A helical minibinder for bacterial ribosomal protein uL24

The surface that the binder covered on uL24, a protein of the large subunit of the bacterial ribosome, was made mostly of loops, with contributions from strands and a short helix. It offered a small hydrophobic patch, exposed backbone groups, and several lysines and arginines. All structures and binding outcomes described here were computed by a predictive model, and none was measured.

The target sequence was: MSRMELGPSSAGLRKGDEVRVISGRDKGKTGRVLSIDPRTRRITVEHANIIKRHTRANPAKNIKGGVVERESPMAISNVMLVCPACAKHTRTGRKQMPDGTKVRVCRRCGTTLEK

The starting binder, 71 residues long, was: SREIEYEDRFMDRYKRIVLYIDDNGRLPEGAVRRLYRFLDRIYSRGYFSRELYRMRRRDLEETVRDARANQ

A model of the two together, with the target as the first chain:
Amino acid sequence: MSRMELGPSSAGLRKGDEVRVISGRDKGKTGRVLSIDPRTRRITVEHANIIKRHTRANPAKNIKGGVVERESPMAISNVMLVCPACAKHTRTGRKQMPDGTKVRVCRRCGTTLEK
Amino acid sequence: SREIEYEDRFMDRYKRIVLYIDDNGRLPEGAVRRLYRFLDRIYSRGYFSRELYRMRRRDLEETVRDARANQ
Repeated sequence: MSRMELGPSSAGLRKGDEVRVISGRDKGKTGRVLSIDPRTRRITVEHANIIKRHTRANPAKNIKGGVVERESPMAISNVMLVCPACAKHTRTGRKQMPDGTKVRVCRRCGTTLEK
Repeated sequence: SREIEYEDRFMDRYKRIVLYIDDNGRLPEGAVRRLYRFLDRIYSRGYFSRELYRMRRRDLEETVRDARANQ
């Protein structure tokens, strides 16, 4: 039902795409897209934007200290697709195929990105 | 919203600069100057909050600084 999740606010990205972080603390890292929220323009990238929460130990409240690590959402504008064919980050384009389907293409090398 | 529209326009140009630096190893000085002017214009027209403006300006400044350090 959410076919509009791939609209302009998703920046041509899909869950499972390989992306590179181009801005922010994790600039230069690559990872797979775990989720996209086009409404908020946020993206979660595997192994990127890891938040380490150092919970202070507080025995009086039964709180044990520790580190919880997980990927935190980042602005979708902070990443770029990594093309599987040319292995470089790139911008996506769209191409309508003769059978009426629309596919993403790599604007650098022209390969289709649906596989 | 106008904020989302102009953020998309800014980031599109910013990404082109990032790609140029990666491909060529040097800054596209004219494009950088034009992007600074565009960002300032967006802010002066009220399309960005102060916080968004600061964030995007810092991103551009860091990219420029990193590119110059690598030349």

Binder helix 1 ran from target R41, past I22 and M80, to H89 and R108, while helix 3 lay against target S23, K27 and N78. Each design was made from the running best and compared with it.

With D22->E and T63->D, the predicted affinity of the binder for the target rose. On helix 1, D22 had rested against target H89 and hydrogen bonded to it. The longer glutamate kept those contacts and added a hydrogen bond to the H89 backbone, packing against target K88 and a salt bridge to target R108. On helix 3, D63 turned a hydrogen bond with target K27 into a salt bridge. Either replacement could have supplied the gain, and both were carried forward.

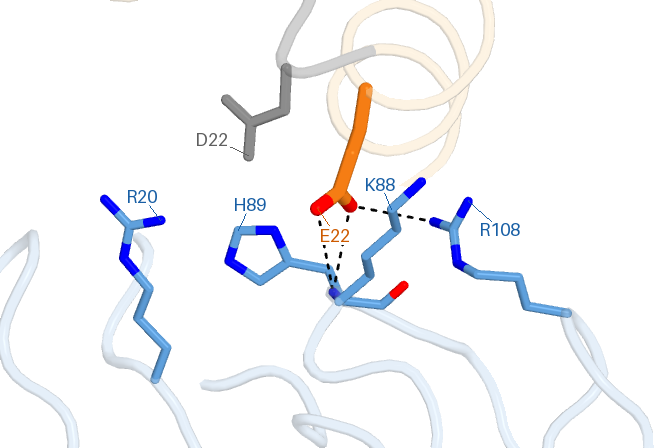
D22->E is shown with the old side chain in gray, the new one in orange, and target R20, K88, H89 and R108 in blue. Each close-up shows one of several predicted models, with close polar atoms joined by dashes; the text goes by what most predictions agree on, which may be fewer bonds.

Had E51->R been adopted, the target would have been held about equally tightly, according to the prediction. Neither side chain at this helix 3 position made a lasting contact with the target, which probably explains why reversing the charge mattered little. E51 was kept.

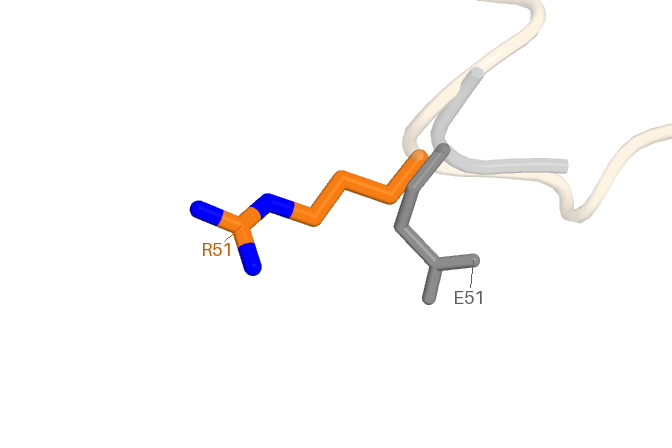
E51->R is shown, with no target residue near enough to draw.

After D59->V, the binder was predicted to bind more loosely. This helix 3 aspartate had hydrogen bonded to target S23 and the backbone of G24, while its own backbone bonded to target K27. A valine side chain cannot form hydrogen bonds, a plausible cause, although the model could not place this design reliably. D59 stayed.

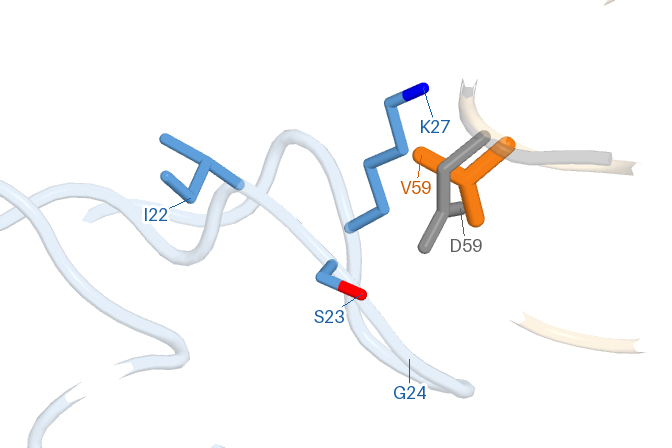
D59->V is laid onto the earlier design's pose, beside target I22, S23, G24 and K27.

With Y14->L in place, predicted binding was weaker than for the running best. The helix 1 tyrosine had leaned on target I22 and hydrogen bonded to its backbone, whereas leucine made no persistent contact. Being shorter and without a hydroxyl, it apparently could do neither job, and it was dropped.

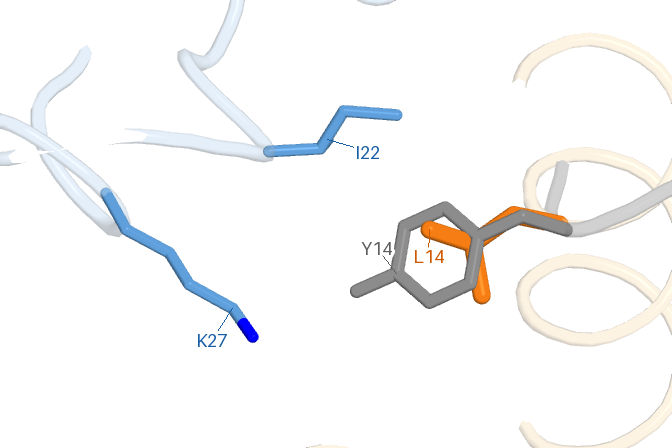
Y14->L is shown with target I22 and K27.

When we introduced D23->Q and M55->Y, what we saw was looser modelled binding. On helix 1, the salt bridge from D23 to target R108 gave way to a glancing contact. On helix 3, tyrosine lay against target G24 as methionine had. Binder L19 also lost its packing against target H89. The missing charge was a reasonable suspect, but the two replacements were not tested separately, and neither was kept.

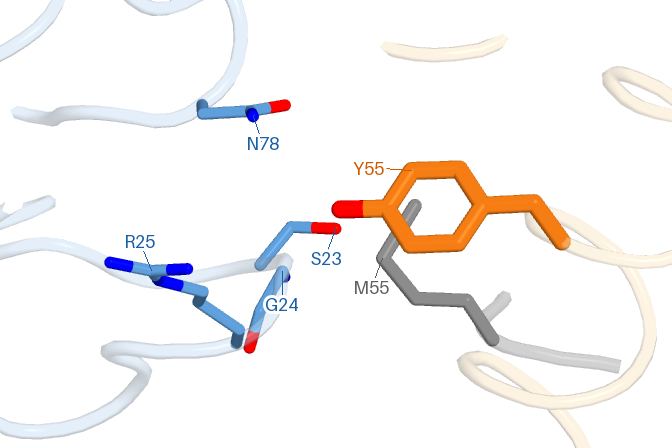
M55->Y is shown with target S23, G24, R25 and N78.

With E3->R, the computed affinity rose sharply. Neither residue, near the start of helix 1, held a contact with the target, so the contacts did not explain the gain. An effect on the binder's own helix was possible but unproven. This design became the running best.

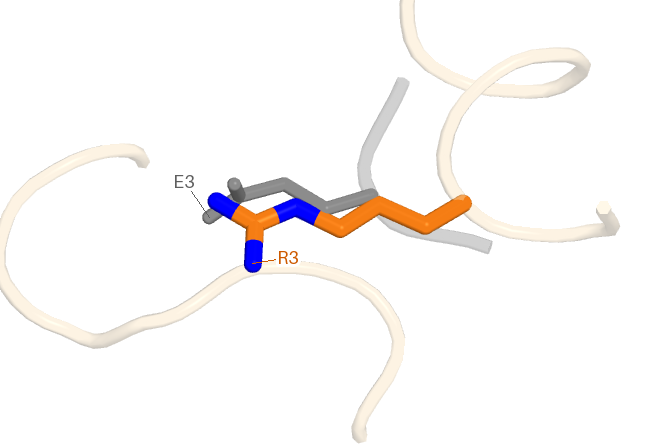
E3->R is shown, with no target residue within drawing range.

Once V18->I was introduced, the target was predicted to be held more tightly. Valine on helix 1 had sat against target M80 and H89, and isoleucine kept both while also reaching target I22. Its extra carbon probably filled the hydrophobic patch more completely. I18 was carried forward.

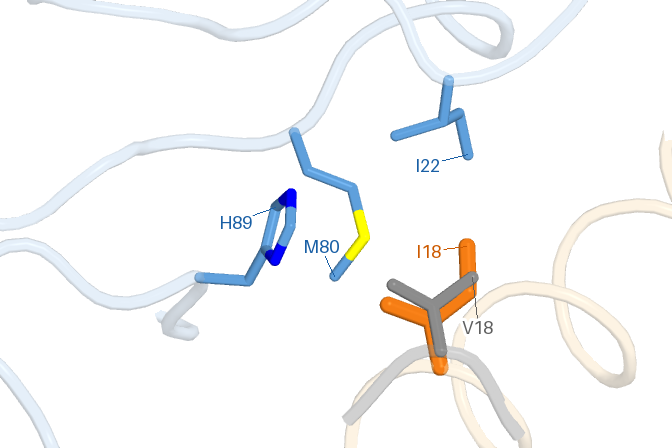
V18->I is shown with target I22, M80 and H89.

After E22->D, the binder was expected to bind more loosely. Aspartate still hydrogen bonded to target H89 and paired with R108, but it lost the bond to the H89 backbone and the packing against target K88 and H89. Binder I18 also came away from target M80. Because this reversal preserved the charge, it suggested that the length of glutamate mattered in itself. E22 was retained.

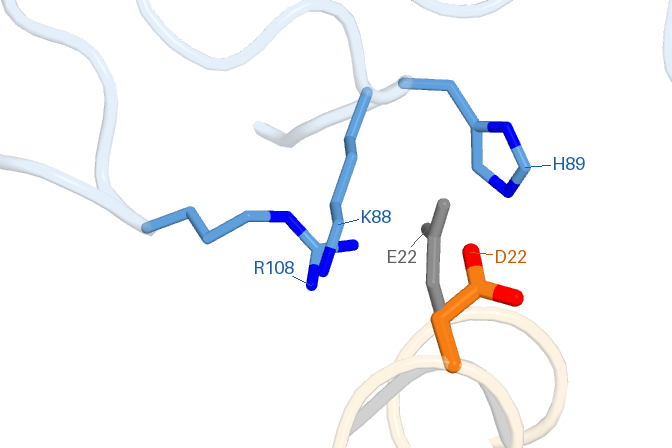
E22->D is shown with target K88, H89 and R108.

With Y14->I in place, modelled binding was far weaker than for the running best. Isoleucine only grazed target I22, where tyrosine had provided both packing and a hydrogen bond to the backbone. Together with the leucine result, this implied that hydrophobicity alone was insufficient, though it did not separate the value of the ring from that of the hydroxyl. Y14 stayed.

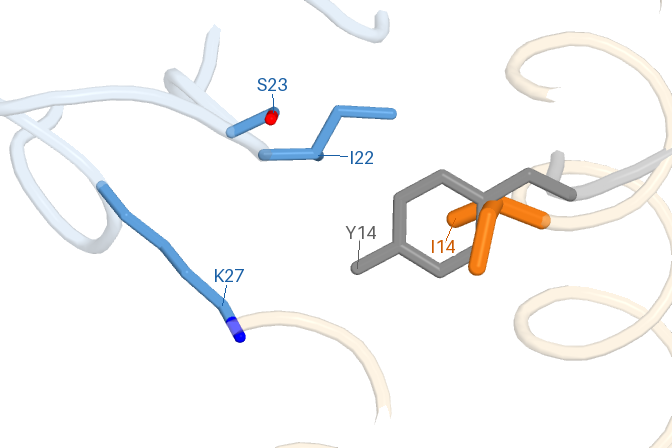
Y14->I is shown with target I22, S23 and K27.

When we introduced D23->I and R56->L, the prediction showed much looser binding. Binder I23 merely brushed target R107 and R108, with no salt bridge. On helix 3, R56 had hydrogen bonded to target S23 and N78, while leucine hardly reached S23. Binder Y14 also lost its hold on target I22, and binder I18 left target H89. Nonpolar side chains probably suited these polar partners poorly, but the loss could not be divided between them. Both were discarded.

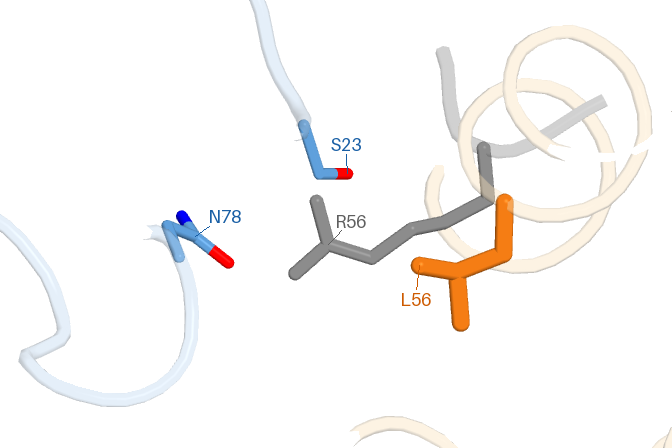
R56->L is shown with target S23 and N78.

With I18->T, the predicted affinity fell. Threonine exchanged packing against target I22, M80 and H89 for a hydrogen bond to H89. Binder E22 lost its own hydrogen bonds to that histidine, and binder K15 lost its bond to the backbone of target V79. A new backbone hydrogen bond from binder D12 to target R91 evidently did not compensate. The patch seemed to prefer a nonpolar partner, and I18 remained.

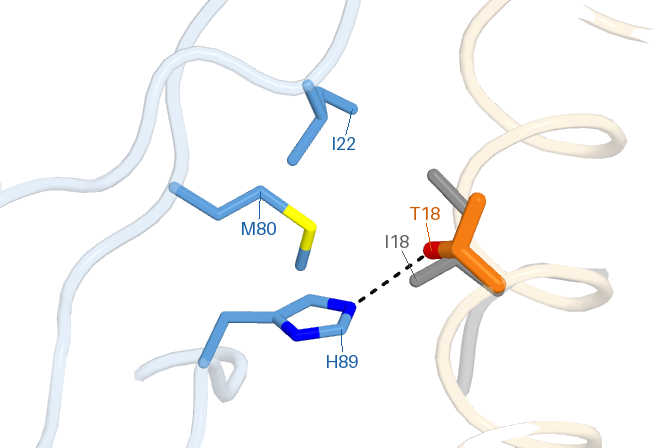
I18->T is shown with target I22, M80 and H89.

Had K15->N been adopted, the target would have been held more weakly in the model. This helix 1 lysine had stretched across target I22, S77 and M80 and hydrogen bonded to the backbone of S77 and V79. Asparagine touched only M80, presumably because it lacked the long hydrocarbon stem that lets lysine both pack and reach. Binder Y14 also lost target I22, and binder D59 lost its salt bridge to target K27. K15 was kept.

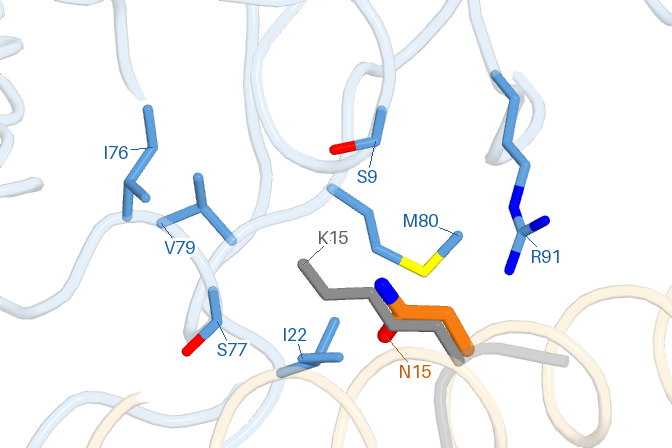
K15->N is shown with target residues including I22, S77, V79 and M80.

After M11->S and L19->T, the binder was predicted to bind far more loosely. Both sat on helix 1, where M11 had covered target I22 and S77, and L19 had covered target M80, H89 and R91. Serine instead hydrogen bonded to the S77 backbone, and threonine made only faint contacts. Binder K15 lost target S77, and binder E22 lost its bond to the backbone of target H89. Reduced hydrophobic coverage was the probable cause, though neither replacement was tested alone. Neither was carried forward.

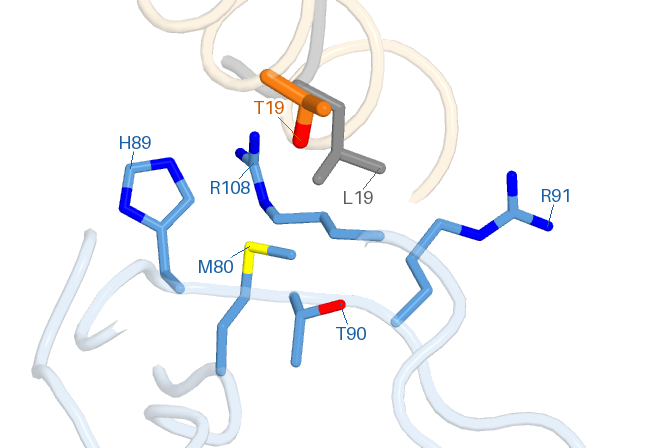
L19->T is shown with target M80, H89, T90, R91 and R108.

With R56->Q in place, predicted binding was about the same as for the running best. Glutamine kept the hydrogen bond to target S23 but not the one to N78, and binder M11 gained packing against S23. Binder Y14 lost its contacts with target I22, and binder D59 its salt bridge to target K27, a reminder that a lost contact need not lower predicted affinity. With no clear gain, R56 stayed.

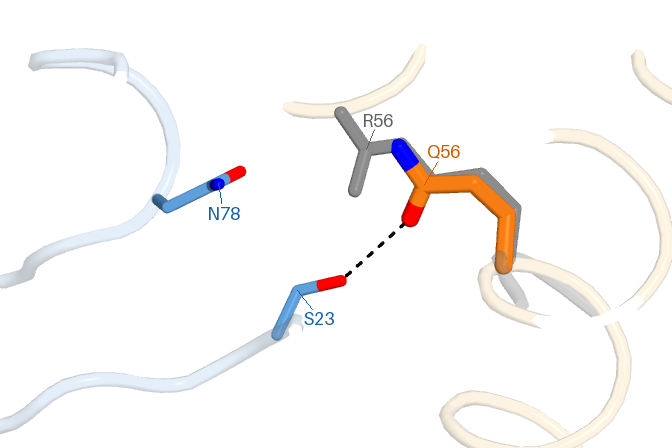
R56->Q is shown with target S23 and N78.

When we introduced M55->S, what we saw was steady computed binding. Serine scarcely met target G24, against which methionine had packed, and binder R56 lost its hydrogen bond to target N78. Both contacts therefore seemed to contribute little. The running best was unchanged.

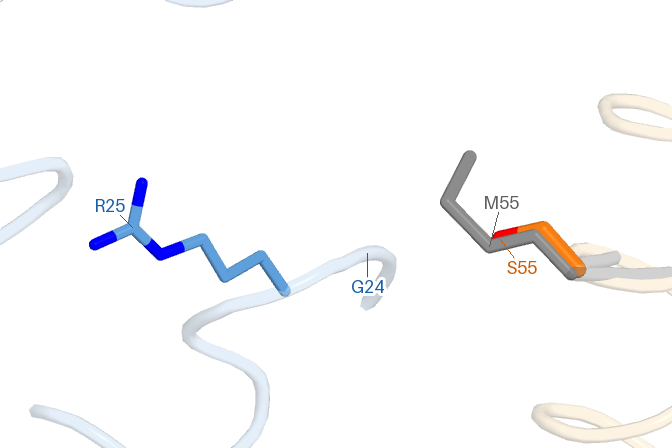
M55->S is shown with target G24 and R25.

With D63->E, the predicted affinity stayed about where it was. Glutamate preserved the salt bridge to target K27 and also lay against that lysine, while binder D59 lost its own bridge to K27 and binder R56 its bond to target N78. Charge appeared to matter more than length here. D63 was retained.

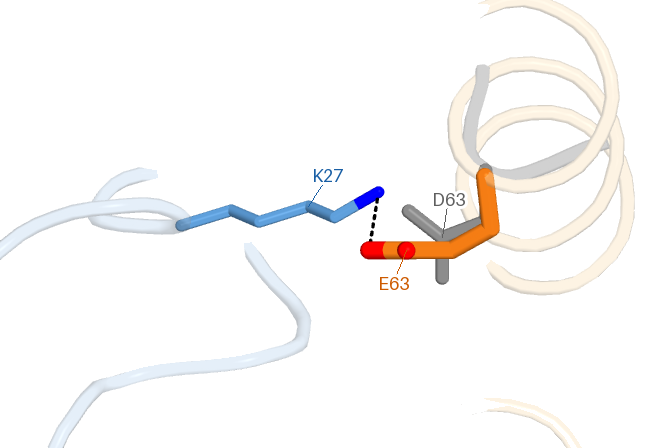
D63->E is shown with target K27.

Had R56->T been adopted, the expected hold on the target would have been far weaker. Threonine lost the hydrogen bonds to target S23 and N78 and only skimmed target R41, as the binder settled into a different pose. Binder E7 gained a salt bridge to R41 and binder M11 met target A11, but binder Y14 and K15 both left target I22. Since glutamine had been tolerated, the likely problem was that threonine was too short to reach S23, perhaps compounded by its poorer fit in a helix. It was dropped.

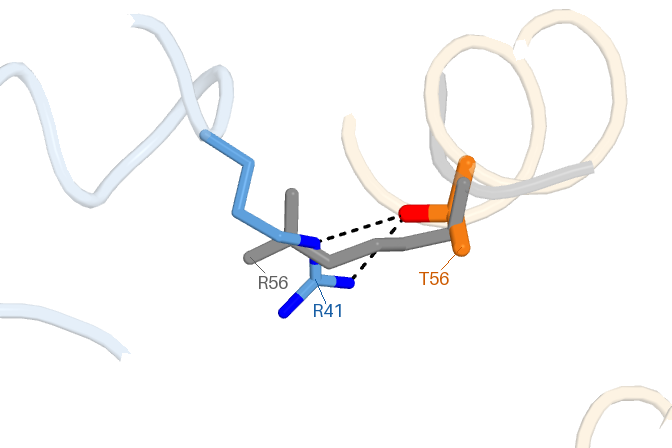
R56->T is shown near target R41, with the old binder laid onto the new pose.

After E22->N and R56->H, the binder was expected to bind much more loosely. No reliable placement emerged, so new contacts could not be read. Asparagine lacked the charge and length with which E22 had engaged target K88, H89 and R108, and histidine lacked the reach of arginine toward target S23 and N78. Both helices may have been loosened at once, and neither replacement was kept.

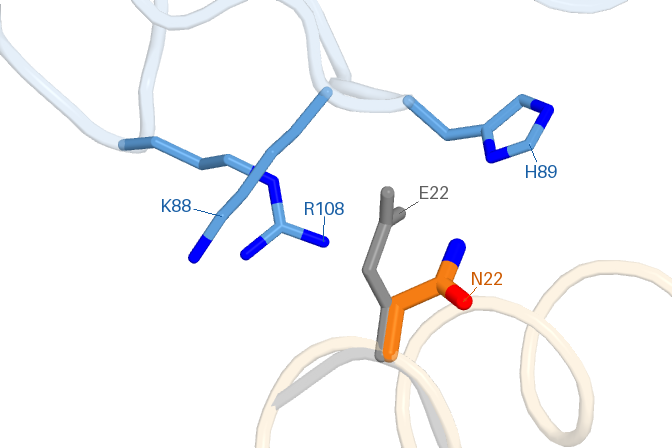
E22->N is laid onto the earlier design's pose, beside target K88, H89 and R108.

With D63->A in place, modelled binding was far weaker than for the running best. Alanine gave up the salt bridge to target K27 and made no lasting contact of its own. Binder Y14 also lost its hydrogen bond to target I22, while binder E22 and M55 stopped packing against target K88 and G24, respectively. Given that glutamate had served about as well as aspartate, an acid here probably helped to seat the whole binder. D63 stayed.

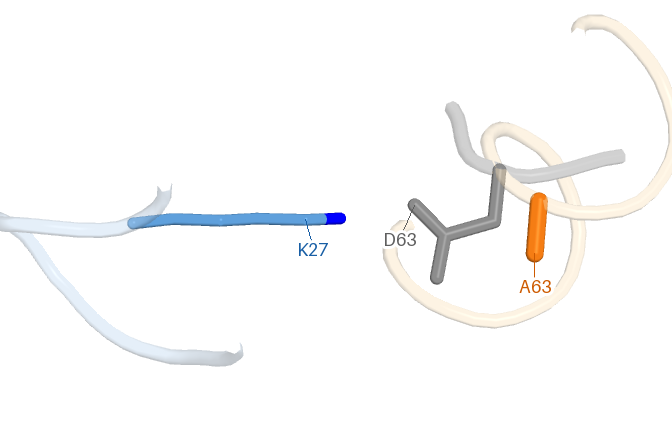
D63->A is shown with target K27.

The best design overall combined E3->R, V18->I, D22->E and T63->D. It was predicted to bind far better than the starting binder, and its interface was modelled with confidence.

Its sequence was: SRRIEYEDRFMDRYKRIILYIEDNGRLPEGAVRRLYRFLDRIYSRGYFSRELYRMRRRDLEEDVRDARANQ

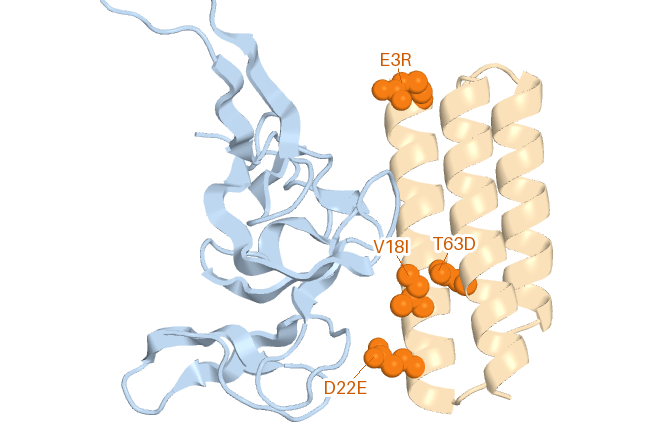
The whole final complex is shown with the target in pale blue, the binder in pale orange, and side chains that differ from the start as orange spheres.

The predictions favored a binder whose helix 1 covered target I22, M80 and H89 with sizeable side chains: isoleucine at position 18, tyrosine at 14 and lysine at 15, the latter two also hydrogen bonding to the target backbone. Binder M11 and L19 appeared to belong to this core, although they were tested only together. Around it, the predictions favored acids facing the target's basic residues, with the longer glutamate at binder position 22, either acid at 63, and probably aspartate at 23. Helix 3 did best with aspartate at 59 and a long polar side chain, arginine or glutamine, at 56, both directed at the loop around target S23. Arginine at binder position 3 was strongly favored for no reason visible in the contacts, while position 51 tolerated arginine and 55 tolerated serine. The changes to avoid, by these predictions, were shortening the core side chains, putting polar residues on the hydrophobic patch, placing threonine at 56, and removing the acids that faced target K27 and R108.